The target is a DUF2487 domain-containing protein from Oceanobacillus, possibly a single domain of it.

Target sequence: MKWTRVDLQKYEQAKEYIDTVIVPLAPFQIGALDATAKNADQYEILTLFARELEKELMGRIMLTPTYTYINSAERSEEAERLNQWTAHFNEQPFKQVLYISFDPSWRKIANDLEGEFIWLPTIPLKDAEPAAIKDMIRDQTMQTAELVKSFW

Starting minibinder sequence: GEEDLEEIFRIFLKKRRLRRSFLRKYKNFIRQNGDDDDDDDDEKELAKLFKEFIKQYFPLNEELFRVFRRAGNPELYSRFQRRYERLERRLNQ

This is the structural model for those sequences.
């Protein structure tokens, strides 16, 4: 289930079956040309990938909007804010909160998150043929779905 | 027929072994590298782990689709699903 009006019309009927929240995490910055472009690419791919993952796991997951933070922000402070999101999720019958990201900086503070962190490899957009990008997204979606299922 | 069902089952067992091997390697990788400061090497290793799984797993999907297409029998898929679900429950207990 995605955070859209159409999907949410069914939430009350489906909420006992939707037991997992997936929160994509992506950094944002302006100023450093190459790093800014890399963050923008990562955000686009993560957002597209998260939608494909929701489709693969349809019936059990709630996909939130992508949580976006300033790239230079202290991850410990962002973790405290995300734990407020988890407190909100705990008002619903969710059994798992999963954070997914390409950003390695979360690894060192993953124990401070009230949920599980899944670190994923980026999917390179530069110099790749469109058909190859589609195949990589599909294959990584299937792999990540297996990671998500390992928490069930 | 029956020979097609056995081939489908064999392919799914190979896929299951690959998934379980990948999950084990991923969890071990994450546990070992949590405090390391060399994120660039860890990013390359993570990408390699995913790529190695895809190289082995994708051809099995093509084999499976070929068998179902060749068989042309929707009942075969249903029989496989019931048999596979019983096996999965037993192996996950």

All structures and changes in binding described here are computed predictions, not measurements.

## Variant 1

Q: What do D42->E, Y57->L and F58->L do in the binder's helix 2?

A: Predicted affinity rises. E42 keeps the aspartate's salt bridge to target R107 and its packing against W119. L57 rests on target E146, where the tyrosine met M142, and L58 gives up a marginal contact with D139. The binder also shifts position, so no single edit can take the credit. This becomes the parent sequence.

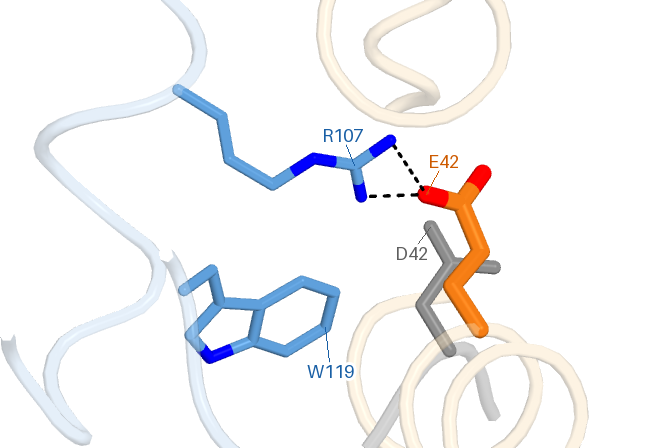
D42->E beside target R107 and W119, with the old side chain gray, the new one orange and target residues blue. Each close-up shows one of several predicted models, with close polar atoms joined by dashes; a bond that most other predictions lack is treated as absent in the text.

## Variant 2

Q: How does Q32->A in helix 1 fare with E42->R in helix 2?

A: Predicted affinity is about the same, and the parent sequence stays. A32 retains a backbone hydrogen bond to target R107, which needs no particular side chain. R42 still lies against target W119 but replaces the R107 salt bridge with a like-charge pairing, suggesting that this bridge is dispensable here.

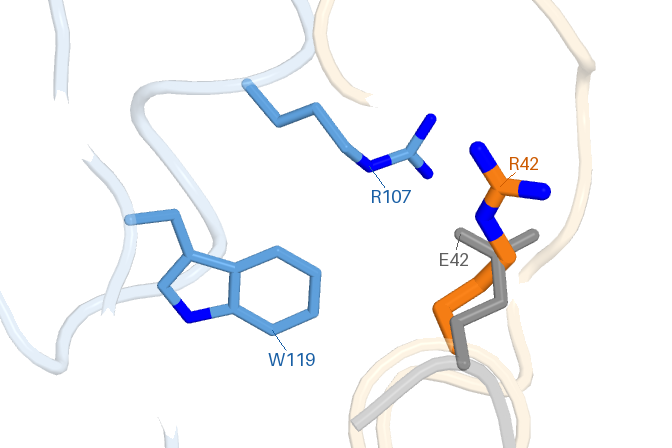
E42->R with target R107 and W119.

## Variant 3

Q: What follows from F29->V in helix 1 and R69->Q in helix 2?

A: The calculation strongly disfavors the pair and finds no reliable bound arrangement. Binder F29 packs against target W119 and hydrogen-bonds to R107 through the backbone, while R69 has no lasting contact. Valine may be too small to replace the ring, though the edits are not tested separately.

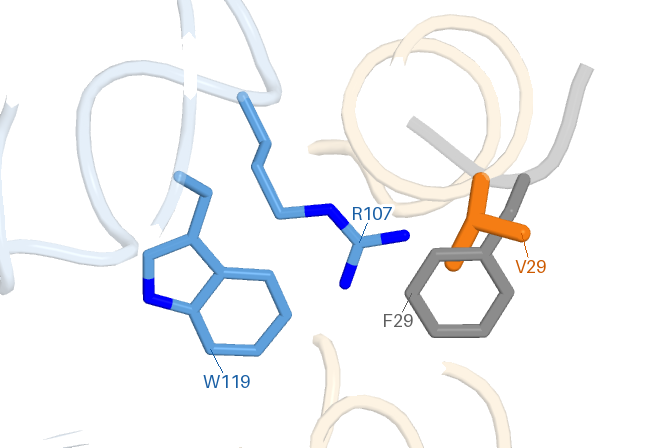
F29->V overlaid on the earlier pose, with target R107 and W119.

## Variant 4

Q: What about F29->Y in helix 1, with E42->M and F50->L in helix 2?

A: By the model, this variant is far less likely to bind, and its placement is uncertain. The edits add a hydroxyl near target W119, remove the charge facing R107, and shrink a side chain that lies against P121, Q143 and L147. Any of these could contribute.

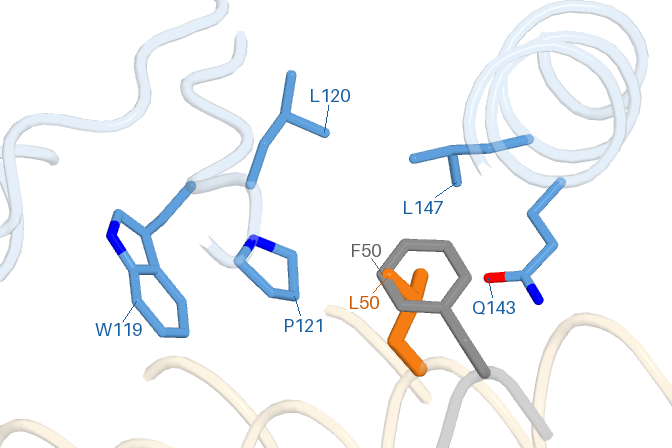
F50->L with target W119, L120, P121, Q143 and L147.

## Variant 5

Q: How does the binder respond to F29->L in helix 1, D39->P in the following loop and L57->I in helix 2?

A: Predicted affinity falls sharply, leaving no dependable pose. The original residues touch target W119, P104 and E146, respectively. Leucine lacks the aromatic face, proline constrains the loop, and isoleucine suits helices less well than leucine. Position 29 is the common thread in the last three variants.

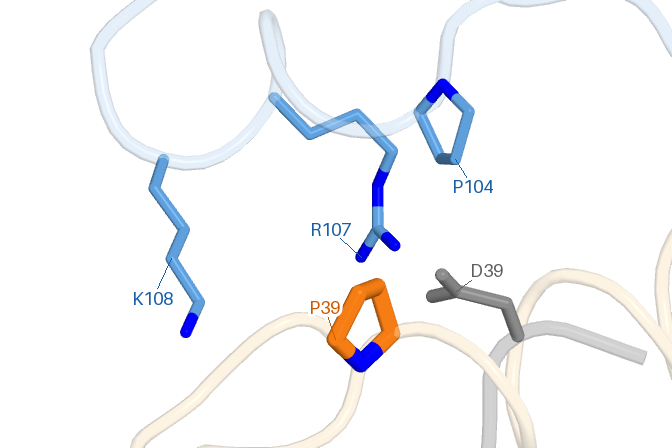
D39->P with target P104, R107 and K108.

## Variant 6

Q: What happens with F22->L in helix 1 and D39->N in the loop?

A: These edits are expected to enhance affinity. L22 preserves the hydrophobic contact with target L147, so a ring seems unnecessary there, while N39 lets go of P104. Elsewhere, binder N33 replaces Q32 in a backbone hydrogen bond to target R107, and binder R90 reaches D139. With contacts both gained and lost, the source of the benefit is unclear. This is the new parent sequence.

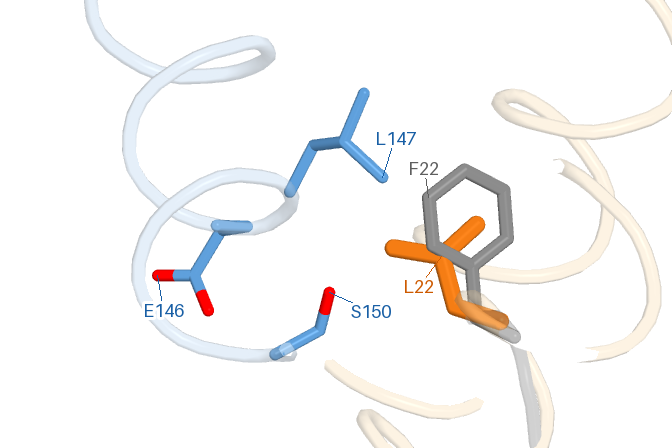
F22->L with target E146, L147 and S150.

## Variant 7

Q: What is the effect of R19->V in helix 1 and R83->Q in helix 3?

A: The variant is heavily disfavored by the calculation, which cannot place it with confidence. Binder R19 forms a salt bridge with target E146 and lies along K149 and S150. Binder R83 pairs with target E56 and packs against M142. Neutral replacements can make neither bridge, a plausible cause.

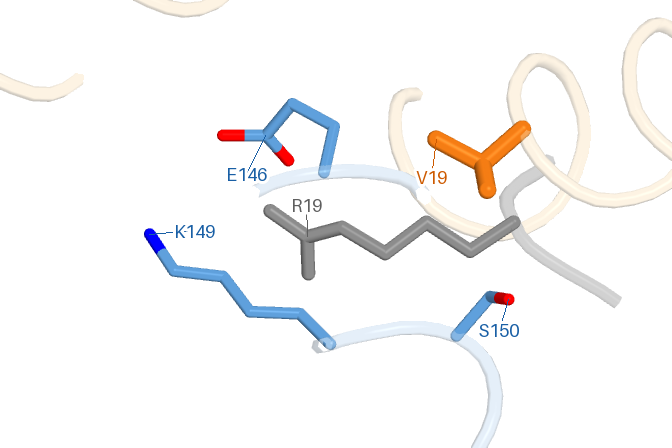
R19->V with target E146, K149 and S150.

## Variant 8

Q: How do N33->D, I54->M and R83->L, in helices 1, 2 and 3 respectively, compare with the parent sequence?

A: Predicted affinity falls. M54 meets target Q143 more fully than isoleucine does, but D33 loses the backbone hydrogen bond to R107, and L83 reaches neither E56 nor M142. The binder shifts, and its R86 and R89 part from target R138 and D139. A looser hold by helix 3 may outweigh the added packing.

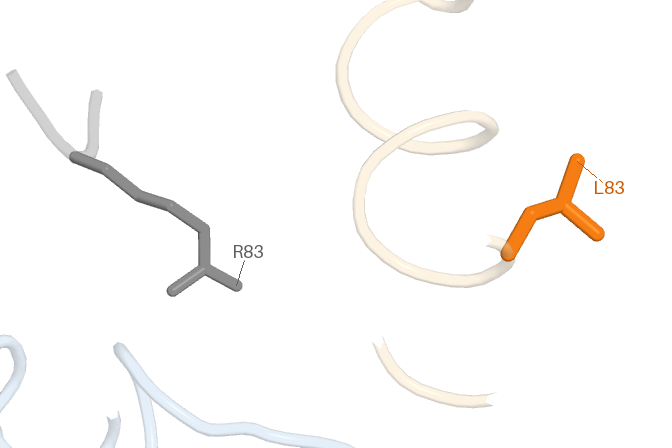
R83->L, with the old binder overlaid on the new pose and no target residue near enough to draw.

## Variant 9

Q: What comes of L22->V in helix 1, D35->Y in the loop and E42->Y in helix 2?

A: The model finds binding much less likely and gives no trustworthy pose. Valine shortens the side chain facing target L147. Bulky tyrosines replace one acid that grazes target K108 and another that pairs with R107. Since E42->R is tolerated in variant 2, losing that bridge is probably not the whole explanation.

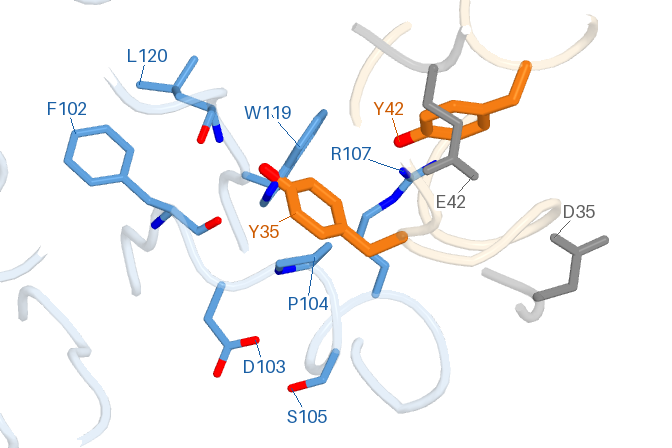
D35->Y and E42->Y overlaid on the earlier pose, near target residues including P104, R107 and W119.

## Variant 10

Q: What if L22->F and F29->V in helix 1 accompany R90->S in helix 3?

A: Predicted affinity drops steeply, and no convincing complex emerges. F22 restores a residue that earlier parent sequences accommodate. Serine may be too short to match binder R90's contact with target D139. The loss of binder F29, here lying against target R107 and W119, is again a suspect.

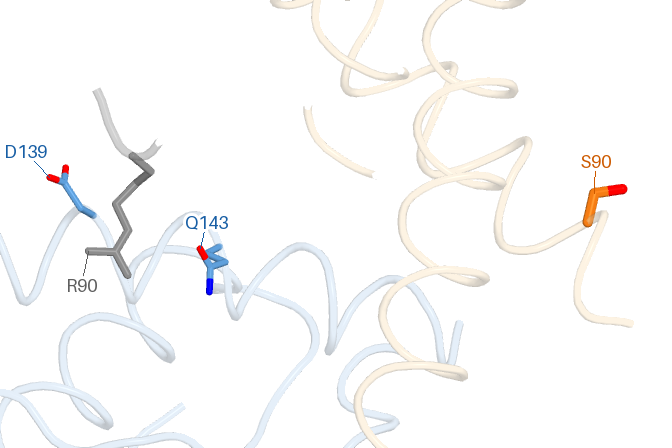
R90->S overlaid on the earlier pose, with target D139 and Q143.

## Variant 11

Q: How do I30->V in helix 1 and L87->I in helix 3 fare?

A: They are expected to reduce affinity. V30 keeps the packing against target R107 and adds a backbone hydrogen bond to it. I87 loses a faint contact with target M142, and binder R89 loses its salt bridge to D139. That bridge may matter, but the contacts explain this result only weakly.

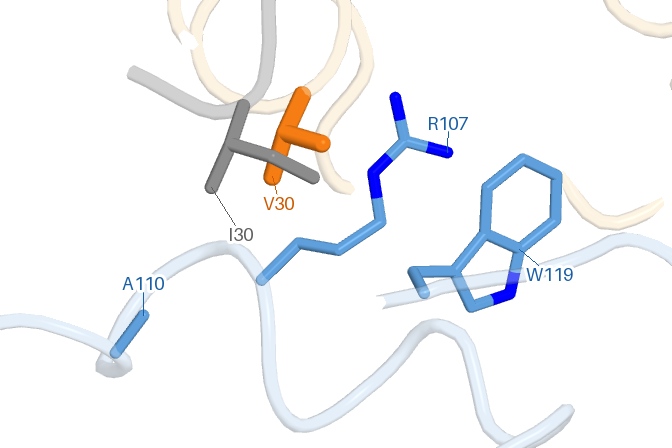
I30->V with target R107, A110 and W119.

## Variant 12

Q: What do N39->R in the loop and F53->L in helix 2 do?

A: The calculation weighs heavily against them, and the pose is unresolved. Binder N39 has no persistent partner, whereas F53 rests on target E146. Leucine may fit there less well than a flat ring, or arginine may disturb the acidic loop.

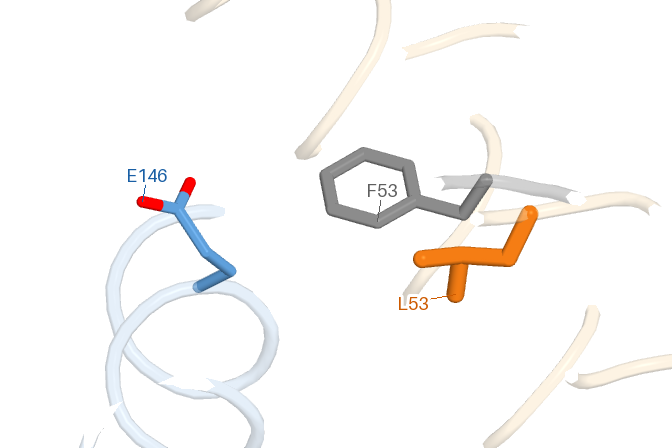
F53->L overlaid on the earlier pose, with target E146.

## Variant 13

Q: What results from L46->R in helix 2 and R83->S in helix 3?

A: Predicted affinity falls a long way. R46 retains leucine's packing against target W119 and P121 and adds hydrogen bonds to Q143 and the W119 backbone. S83 still touches target M142 but cannot bridge to E56, and binder R86 and R89 lose R138 and D139. The new hydrogen bonds may not repay those losses or the cost of putting a charge in a hydrophobic site.

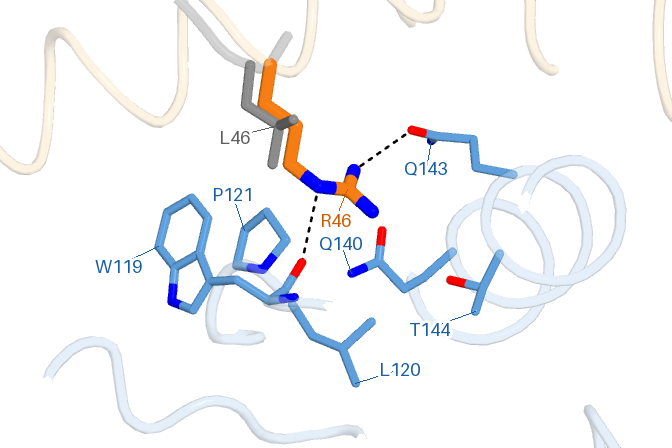
L46->R with target residues including W119, P121 and Q143.

## Variant 14

Q: How does helix 1 respond to Y26->W and F29->L?

A: Binding becomes far less likely, by the model, with no reliable placement. Binder Y26 packs against target I118 and L147 and hydrogen-bonds to the backbone of W119, on an exposed strand. Tryptophan is bulkier and lacks tyrosine's hydroxyl, so it may fit poorly, but the simultaneous loss of F29 obscures its effect.

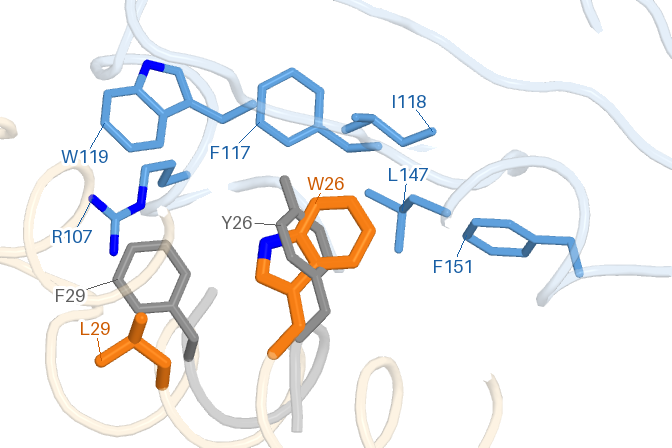
Y26->W and F29->L overlaid on the earlier pose, with target residues including R107, I118, W119 and L147.

## Variant 15

Q: What follows from K27->V in helix 1 and R86->N in helix 3?

A: The pair is expected to reduce affinity greatly. V27 loses lysine's salt bridge to target E116. N86 gives up arginine's bridges to target D135 and D139 and merely brushes Y17, while binder R89 also separates from D139. These acidic patches appear to prefer long, positive side chains.

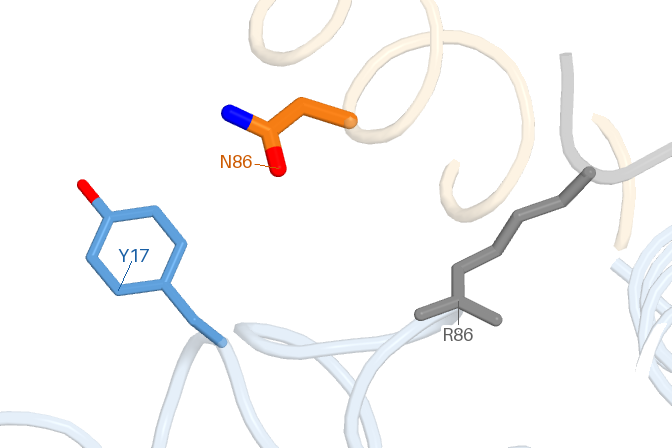
R86->N, with the old binder overlaid on the new pose, beside target Y17.

## Variant 16

Q: What happens with F53->H in helix 2 and R90->Q in helix 3?

A: The calculation favors this variant. H53 keeps a flat ring against target E146 and adds a hydrogen bond to it. Q90 maintains the packing on target D139 and gains a hydrogen bond to Q143. Binder L22 also reaches E146. Both edits plausibly help by adding polar partners while preserving fit, though neither is isolated. This becomes the parent sequence.

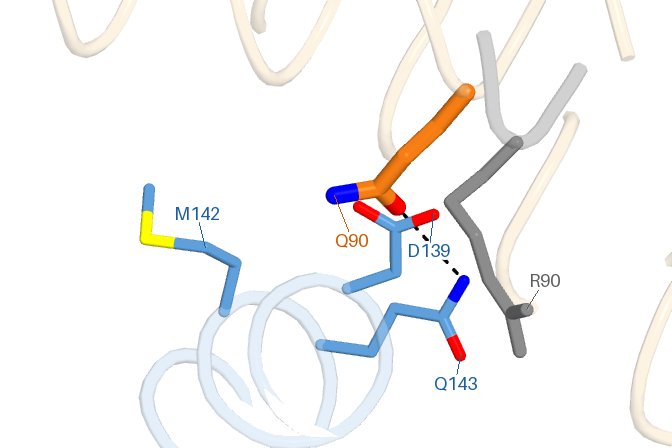
R90->Q with target D139, M142 and Q143.

## Variant 17

Q: What about E42->D and F50->Y in helix 2, with L87->A in helix 3?

A: Predicted affinity is essentially unchanged, so the parent sequence is retained. D42 keeps the bridge to target R107 and adds packing against R107 and W119. Y50 meets target Q143 as phenylalanine does, and A87 loses only a slight touch on M142. Binder Q90 loses its hydrogen bond to Q143, so gains and losses may cancel.

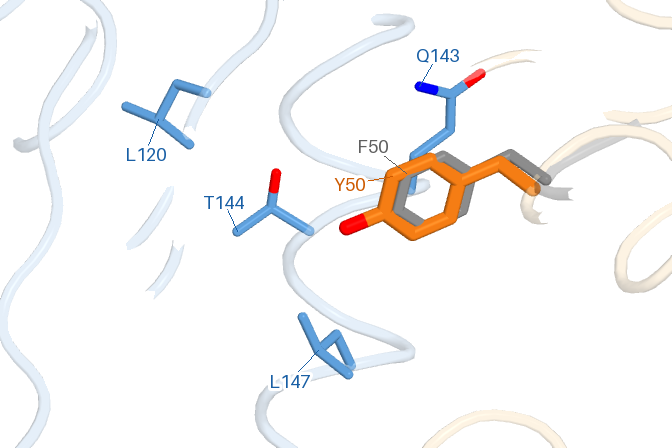
F50->Y with target L120, Q143, T144 and L147.

## Variant 18

Q: How do L46->I in helix 2 and N73->D in the loop after it fare?

A: Predicted affinity falls sharply, and the model settles on no clear pose. Binder L46 nestles against target W119 and P121, where isoleucine's different branching may fit badly. N73 has no stable target contact, although a new charge could affect the binder's own fold.

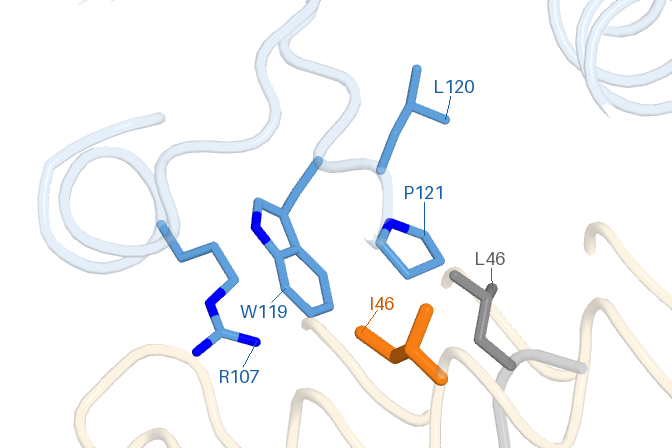
L46->I with target R107, W119, L120 and P121.

## What the predictions favor

The best design is variant 16, carrying D42->E, Y57->L, F58->L, F22->L, D39->N, F53->H and R90->Q. Its interface is confidently modelled, and its predicted affinity is far above that of the starting design.

Final sequence: GEEDLEEIFRIFLKKRRLRRSLLRKYKNFIRQNGDDDDNDDEEKELAKLFKEHIKQLLPLNEELFRVFRRAGNPELYSRFQRRYERLERQLNQ

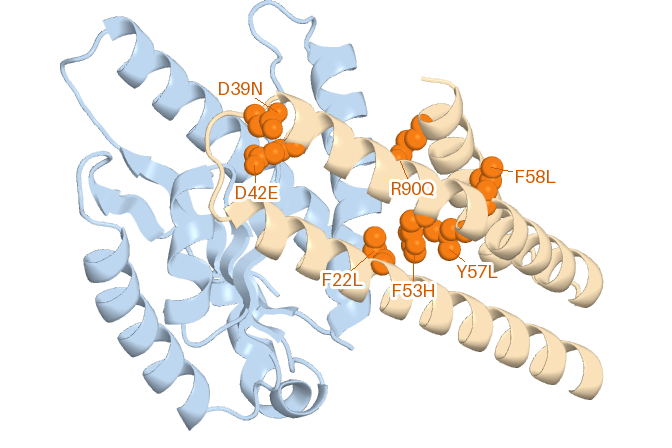
The final complex, with the target pale blue, the binder pale orange and side chains that differ from the start as orange spheres.

The predictions favor a hydrophobic center around target I118, W119, P121 and L147, supplied by binder L22, Y26, F29 and L46. Tyrosine at 26 also provides a hydrogen bond to the target's strand. Every variant replacing F29 or L46 is strongly disfavored, although each carries other edits too.

Along the target helix bearing D139, Q143 and E146, the favored side chains combine packing with hydrogen bonding, as binder H53 and Q90 do. Position 50 accommodates phenylalanine or tyrosine against target Q143.

Around this center, the model prefers positive binder residues facing target acids: R19 with E146, K27 with E116, and R83 with E56. Binder R86 also seems worth keeping, though its bridges are not among the final design's contacts. Position 42 is more permissive, accepting either acid or even arginine opposite target R107.

The changes to avoid, by these predictions, are neutralizing those basic residues, reshaping the side chains at 29 and 46, and gaining a hydrogen bond at the expense of established salt bridges.